An antibody Fv against a Megasphaera helix-turn-helix transcriptional regulator

The surface covered by this antibody lay in the C-terminal half of its target, a helix-turn-helix transcriptional regulator from Megasphaera. It took in short helical stretches, a connecting loop and a tail rich in phenylalanine. All structures and binding effects described here were predicted by computation, and none was measured.

The target: MTYSISQARKLRDKRQKDMADYLHIHVQTYRKIEKNPELATIKQAKMISEYLNMPYDNINFNFFNL

The starting antibody: VH: QVQLQESGPGLVKPSETLSLTCTVSGGSITSGFVAWGWIRQPPGKGLEWIGSIEHSGSTYYNPSLKSRVTISVDTSKNQFSLKMNSMTAADTAVYYCARVDFLNEDVPISQISPTFSYWGQGTLVTVSS VL: QSALTQPPSVSGAPGQRVAISCTGSSAIFGSSNGIHWYQQLPRTAPKLLIYGNSKRPSGVPDRFSGSQSGTSASLVITGLQPEDEADYFCQSVDRSIRTLVFGTGTKVTVL

Computed backbone of the complex, before any changes:
């Protein structure tokens, strides 16, 4: 079962602001990533997985979609 | 350090199915943020990507080969495999397995170009009657 | 035909500089995809040499450098050594046909 970034965040009871603070970005930038995961960098995807304590392949980032 | 080793028959008859296995050691096939790929090289010629698989089972194929290729993973054996149907003399090549990495981490996922960071030694597959 | 074109061969004497071009379409070069380079020594598997146009993995000598401009990328070898005699391939992604592509390959001969 894979989760959207939004679903994964909510499962861990995190606010969008908490995610943005961990990533060292503005909350509006984080919201764009949450709506369109392909805007994330690989580094940001790793940090999201780490912060949420969730394997990356349980979160839908669309890594290898050419 | 990760090592990859191809295994399988070196000779395949025309119209038959190639079956190759890649065994991963020195690391886990379930490592995050990587994929596992197959590449081939006809003797004296260039390299052609066949396809890749994530440990979750998600597959990605070269469109020119997709109709006759299946890539699979067995995480319990730390292995992934290639099957290629309807082999012809044109499929004679050295077949490599490789780990696919996203080494340029500051690039958005939508713009990433994957690399092949670790390669097996390769195995020659000859298609001949 | 490959969408990434390289000269079939280049040569140089020990200590000299050689350059290998890799040219292709705007579909390959038109974003920050990054061009990667591989060295294939005789009878061995390819080895990652340069990634992301210009970055060297650990253990690759600094006499190997890469660059990209427009629809062309270049691998430069300075201080050419006999052990550099190999085939060199560029690689990237072609999003117009949704595939990973390798260049046509260049044989470097050390005279």
């Amino acid at each position: 079962m894979t989760y959207s970034i939004s679903q994964a965040r909510k499962l861990r009871d995190k606010r969008q602001k908490d995610m943005a603070d961990y990533l060292h970005i503005h909350v509006q930038t984080y919201r764009k990533i949450e709506k369109n995961p392909e805007l994330a960098t690989i580094k940001q995807a790793k940090m999201i997985s780490e912060y949420l304590n969730m394997p990356y392949d349980n979160i839908n980032f669309n890594f290898f979609n050419l | 350090q990760v090592q990859l080793q191809e295994s399988g028959p070196g000779l395949v008859k025309p119209s038959e199915t190639l079956s190759l296995t890649c065994t991963v050691s020195g690391g886990s096939i379930t490592s995050g943020f990587v994929a596992w790929g197959w590449i081939r090289q006809p003797p004296g010629k260039g390299l052609e990507w066949i396809g890749s698989i994530e440990h979750s089972g998600s597959t990605y194929y070269n469109p020119s080969l997709k109709s006759r290729v299946t890539i699979s993973v067995d995480t319990s054996k730390n292995q992934f495999s290639l099957k290629m149907n309807s082999m012809t003399a044109a499929d004679t090549a050295v077949y490599y397995c490789a780990r696919v990495d996203f080494l340029n981490e500051d690039v958005p996922i939508s713009q990433i170009s994957p690399t092949f960071s670790y390669w097996g030694q390769g195995t020659l597959v000859t298609v001949s009657s | 035909q490959s969408a990434l074109t390289q000269p079939p061969s280049v040569s140089g004497a020990p200590g000299q500089r050689v350059a290998i071009s890799c040219t292709g379409s705007s579909a390959i070069f038109g974003s920050s995809n990054g061009i990667h380079w591989y060295q294939q020594l005789p009878r061995t598997a390819p080895k990652l040499l340069i990634y992301g146009n210009s970055k060297r993995p650990s253990g690759v000598p600094d006499r190997f450098s890469g660059s990209q401009s427009g629809t062309s990328a270049s691998l430069v070898i300075t201080g050419l050594q006999p052990e550099d005699e190999a085939d060199y391939f560029c690689q990237s992604v072609d999003r117009s046909i949704r595939t990973l592509v390798f260049g046509t390959g260049t044989k470097v001969t050390v005279l």

Residues are numbered sequentially along each chain. At the start, the heavy-chain CDR-H3 loop ran along target residues Glu38 to Lys46, all three heavy-chain loops met the tail at Phe63 or Phe64, and light-chain CDR-L3 touched the terminal Leu66. Each variant carried one mutation and was compared with the parent, the best design up to that point.

Variant 1. Heavy-chain E105W, in CDR-H3, scored below the parent. Glu105 had formed a salt bridge with target Lys46 and backbone hydrogen bonds with Ile42 and Lys43. Tryptophan still packed against Ile42 and Lys46 but lost the bridge and the bond to Ile42, perhaps because its bulky ring displaced the loop.

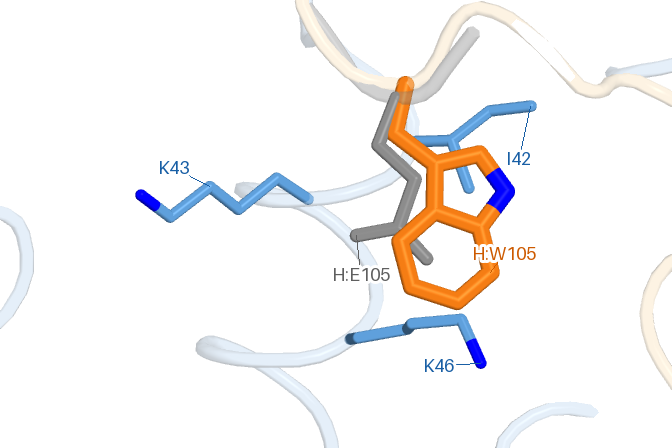
Heavy-chain E105W, with the old side chain in gray, the new in orange, and target Ile42, Lys43 and Lys46 in blue. Each close-up shows one of several predicted models, with close polar atoms joined by dashes; the text goes by what most predictions agree on, which may be fewer bonds.

Variant 2. At the same position, heavy-chain E105S was predicted to be neutral, and the parent stayed. Serine gave up the salt bridge and both backbone bonds, only grazing the target. That suggested tryptophan's problem had been its size more than the missing charge.

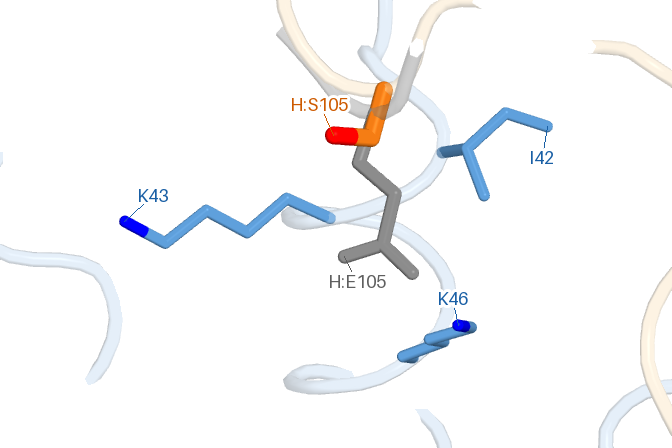
Heavy-chain E105S beside target Ile42, Lys43 and Lys46.

Variant 3. Heavy-chain Y60L, in CDR-H2, scored level with the parent and was not kept. Tyr60 had rested against target Phe64, and leucine reached both Phe64 and Leu66. Nearby hydrophobic contacts were reshuffled, with gains and losses that may have cancelled.

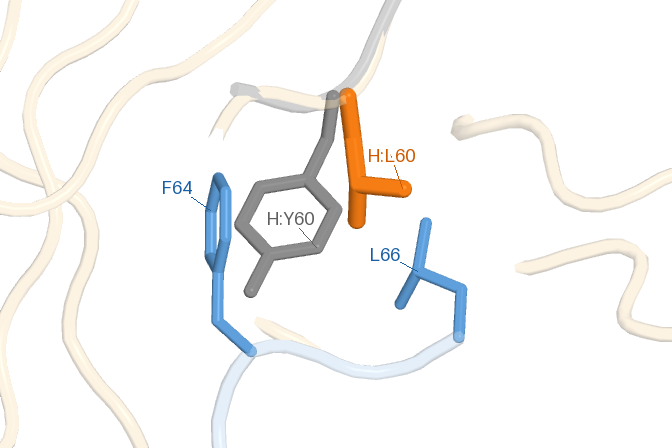
Heavy-chain Y60L near target Phe64 and Leu66, with the old binder laid onto the new pose.

Variant 4. Heavy-chain P114H, in CDR-H3, was predicted to be damaging. Proline had packed against target Phe64. Histidine added Leu66, and heavy-chain Phe33 gained a backbone hydrogen bond to target Tyr56, so the contacts did not explain the decline.

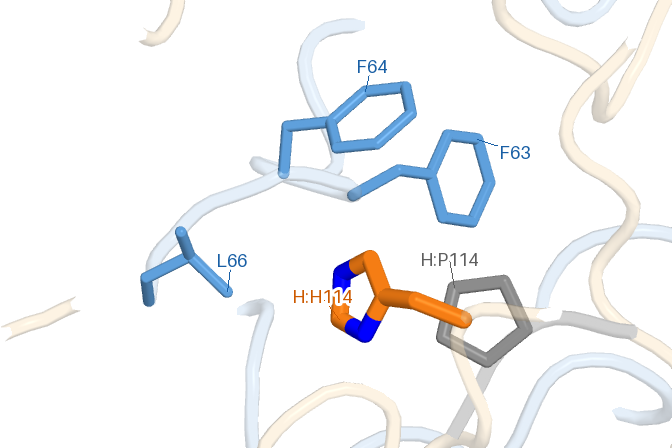
Heavy-chain P114H with target Phe63, Phe64 and Leu66.

Variant 5. In CDR-H1, heavy-chain S31F was predicted to be tolerated, without displacing the parent. Serine had only brushed target Tyr56, and phenylalanine found no lasting partner, while heavy-chain Ser52 slipped off Phe64. The position seemed too peripheral to make use of a ring.

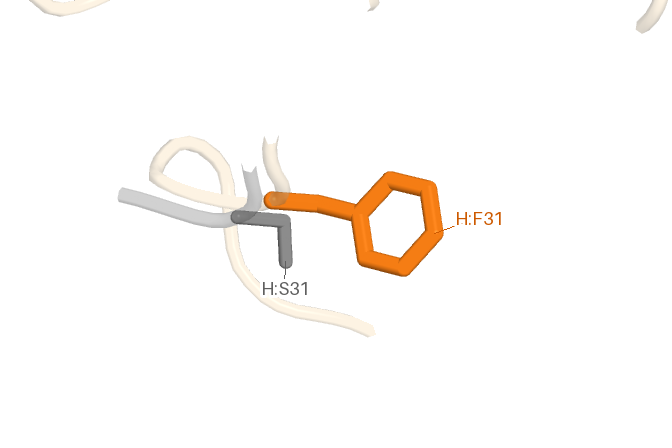
Heavy-chain S31F, with no target residue close enough to be drawn.

Variant 6. Heavy-chain I109T, in CDR-H3, was predicted to be deleterious. Isoleucine had packed against target Glu38, Ala40, Phe61 and Phe63. Threonine kept the backbone bond to Ala40 and added hydrogen bonds to Glu38, but of the packing only Phe63 remained. Polar bonds apparently could not replace nonpolar surface here.

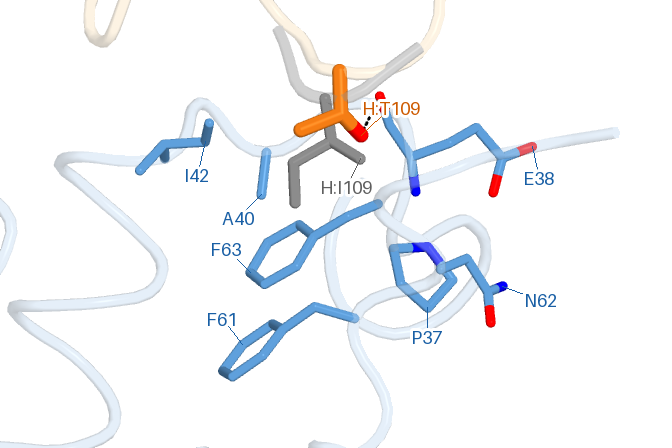
Heavy-chain I109T among target residues including Glu38, Ala40, Phe61 and Phe63.

Variant 7. Next door, heavy-chain P108I scored above the parent and took its place. Proline had touched only target Leu39, whereas isoleucine also covered Ala40 and Thr41. Heavy-chain Val107 gained a backbone hydrogen bond with target Ile42, although Glu105 stopped packing there. A longer side chain on a freer backbone probably fitted this stretch more closely.

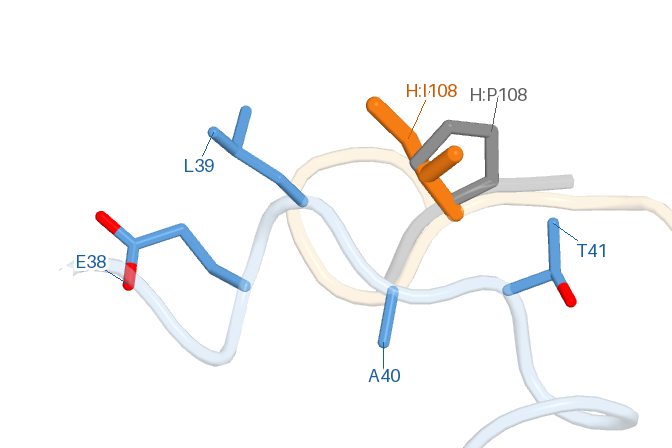
Heavy-chain P108I against target Glu38, Leu39, Ala40 and Thr41.

Variant 8. Heavy-chain F33L, in CDR-H1, was predicted to be advantageous and joined Ile108 in the parent. Leucine retained the ring's contacts with target Lys46, Tyr56 and Phe63 but left Ala45, and heavy-chain Val34 lost a backbone bond to Tyr56. Those losses did not account for a gain, though a flexible, slightly smaller side chain may have sat more comfortably.

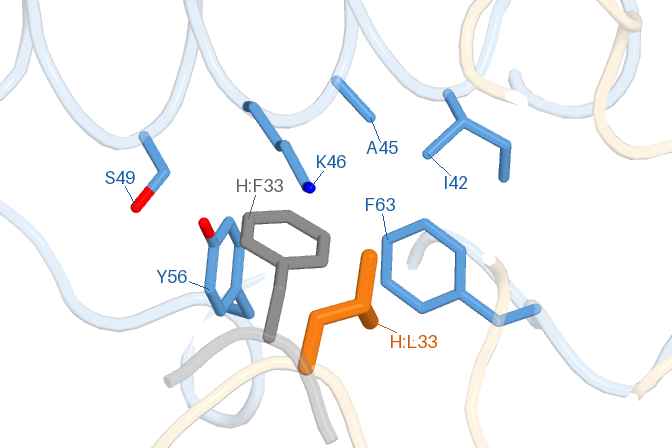
Heavy-chain F33L among target residues including Ala45, Lys46, Tyr56 and Phe63.

Variant 9. Light-chain R95V, in CDR-L3, scored far below the parent. Arginine had only skimmed target Phe64, Asn65 and Leu66, and valine made no consistent contact. Heavy-chain packing also shifted, losing contacts with target Lys46 and Phe61 and adding one with Ile42. These modest changes left the size of the drop unexplained, although the lost positive charge may have mattered.

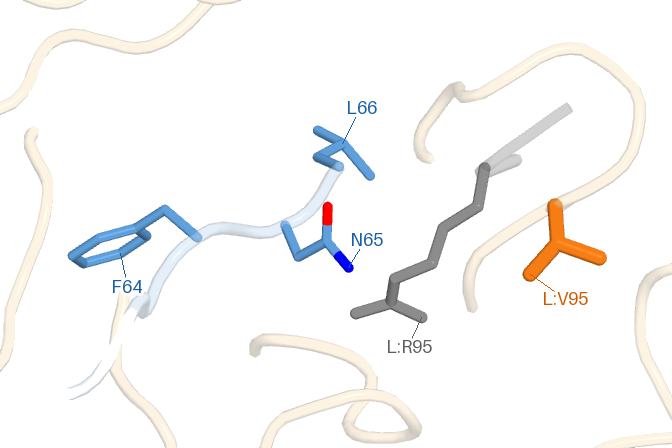
Light-chain R95V near target Phe64, Asn65 and Leu66.

Variant 10. Light-chain R98W, in the same loop, was predicted to be strongly deleterious. Arginine had packed against target Leu66 and hydrogen-bonded to its backbone, while tryptophan kept only the packing. Because Leu66 ended the chain, its carboxylate plausibly favored a positive partner.

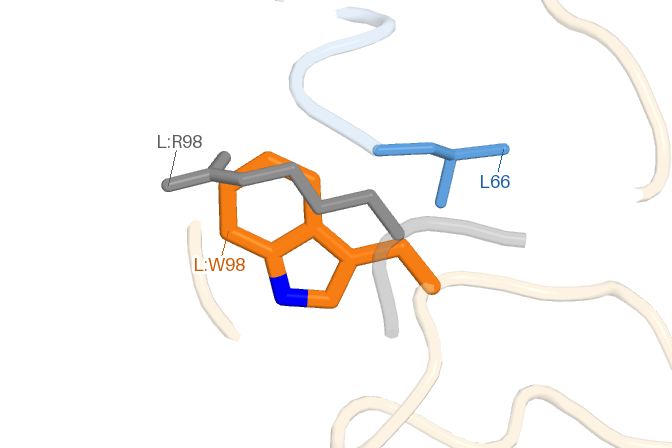
Light-chain R98W beside target Leu66.

Variant 11. Back in CDR-H3, heavy-chain F102Y scored far below the parent. Tyrosine preserved the packing against target Phe63 and Phe64 and added Ile42, so lost contacts were not the explanation. One possible cost was placing a hydroxyl among nonpolar side chains with no hydrogen-bond partner.

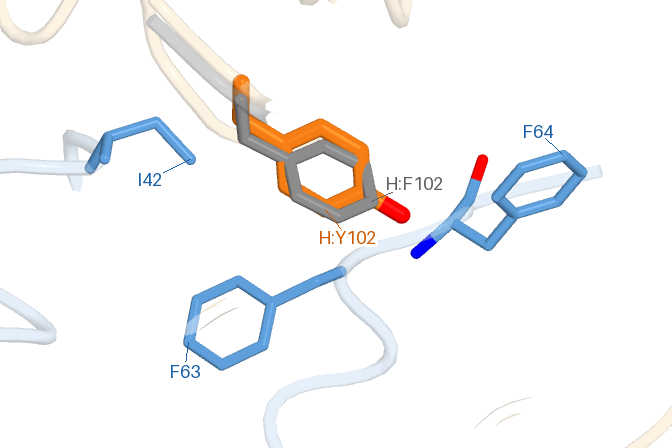
Heavy-chain F102Y with target Ile42, Phe63 and Phe64.

Variant 12. Heavy-chain L33V was predicted to be damaging. Valine met the same target residues as leucine: Lys46, Tyr56 and Phe63. Being shorter and branched nearer the backbone, it may have filled the space less well, making leucine the best fit of the three residues tried.

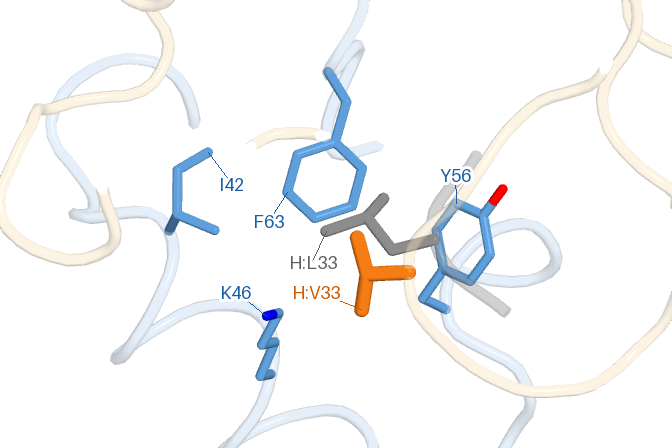
Heavy-chain L33V with target Ile42, Lys46, Tyr56 and Phe63.

Variant 13. Heavy-chain E105Y was predicted to be severely damaging. Glutamate had held target Ile42, Lys43 and Lys46, but the tyrosine variant could not be placed reliably, so its contacts were unknown. With that caution, the result agreed with tryptophan's in suggesting that large rings fitted poorly here.

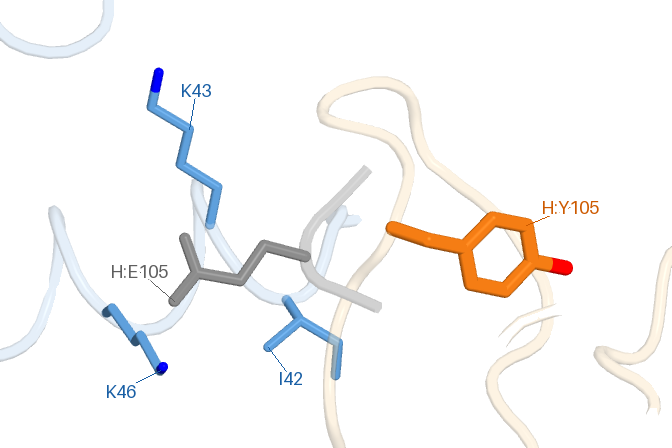
Heavy-chain E105Y near target Ile42, Lys43 and Lys46, with the variant laid onto the earlier design's pose.

Variant 14. Heavy-chain P114H, now alongside Leu33 and Ile108, was predicted to be beneficial and was carried forward. Histidine again extended proline's packing from target Phe64 to Leu66, but this time it also hydrogen-bonded to the Phe64 backbone. Heavy-chain Leu33 and Ile109 gained contact with target Ile42, while Val107 lost its bond there and some packing against Lys43 and Lys46 disappeared. The earlier mutations may have positioned histidine to use its polar ring.

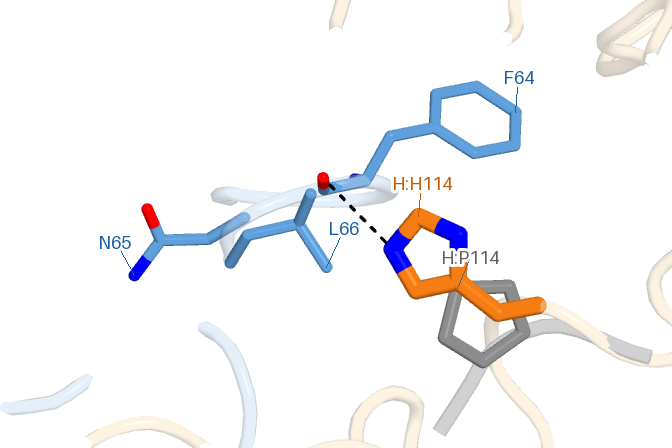
Heavy-chain P114H near target Phe64, Asn65 and Leu66, with the old binder laid onto the new pose.

Variant 15. The reversion heavy-chain I108P scored far below the parent. Proline kept target Leu39 but released Ala40, and heavy-chain Leu33 and Val100 came away from Phe64, despite new contacts elsewhere. This supported the idea that Ile108 helped seat the wider interface.

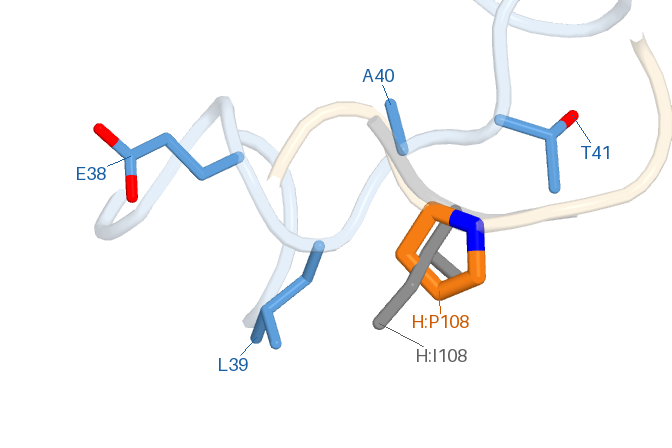
Heavy-chain I108P against target Glu38, Leu39, Ala40 and Thr41.

Variant 16. On this parent, heavy-chain Y60L was predicted to be highly deleterious. Leucine spread beyond tyrosine's contact with target Phe64 to Asn65 and Leu66. However, Phe64 traded heavy-chain Leu33 and Val100 for Ser52 and Ser58, and heavy-chain Phe102 left target Ile42. Tyrosine, dispensable earlier, may now have been holding Phe64 in a more hydrophobic seat.

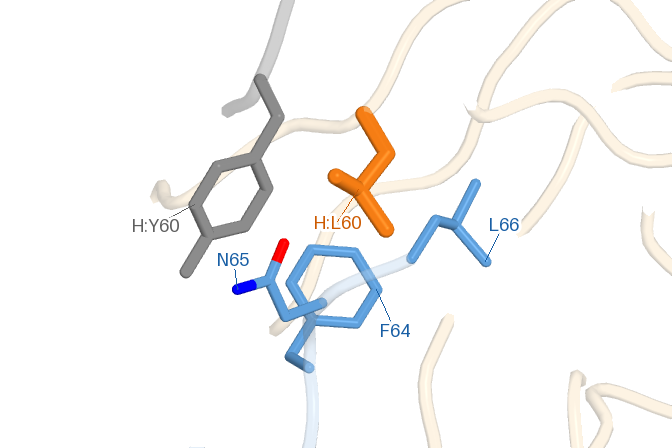
Heavy-chain Y60L with target Phe64, Asn65 and Leu66.

The best design overall was variant 14, combining heavy-chain F33L, P108I and P114H. It scored far above the starting antibody, and its interface was predicted with confidence.

Its sequence: VH: QVQLQESGPGLVKPSETLSLTCTVSGGSITSGLVAWGWIRQPPGKGLEWIGSIEHSGSTYYNPSLKSRVTISVDTSKNQFSLKMNSMTAADTAVYYCARVDFLNEDVIISQISHTFSYWGQGTLVTVSS VL: QSALTQPPSVSGAPGQRVAISCTGSSAIFGSSNGIHWYQQLPRTAPKLLIYGNSKRPSGVPDRFSGSQSGTSASLVITGLQPEDEADYFCQSVDRSIRTLVFGTGTKVTVL

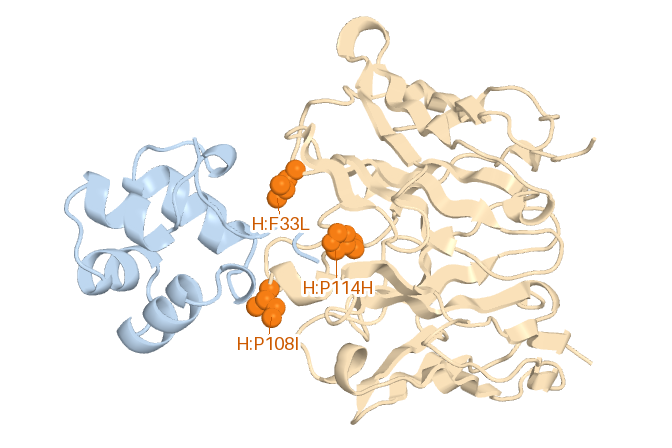
The final complex, with the target in pale blue, the binder in pale orange and the side chains that differ from the start as orange spheres.

For this target, the predictions favored a hydrophobic hold on Ile42, Phe63 and Phe64, supplied by heavy-chain Leu33, Tyr60, Phe102 and Ile109. Along target Glu38 to Ala40, they favored isoleucine at heavy-chain 108 and 109, with backbone hydrogen bonds from Ile109 and Ser110. Heavy-chain His114 suited the target's tail, but only once Leu33 and Ile108 were both present.

At the edges, they favored keeping light-chain Arg98 beside target Leu66, and light-chain Arg95, which formed a salt bridge with target Glu38 in the final model. Heavy-chain 105, facing target Lys46, accepted glutamate or serine. The heavy-chain changes to avoid were large rings at 105, added hydroxyls at 102 or 109, valine at 33, proline at 108 and, in the final setting, leucine at 60. Extra contacts alone did not foretell an improvement, and the same mutation could fare differently once the parent had changed.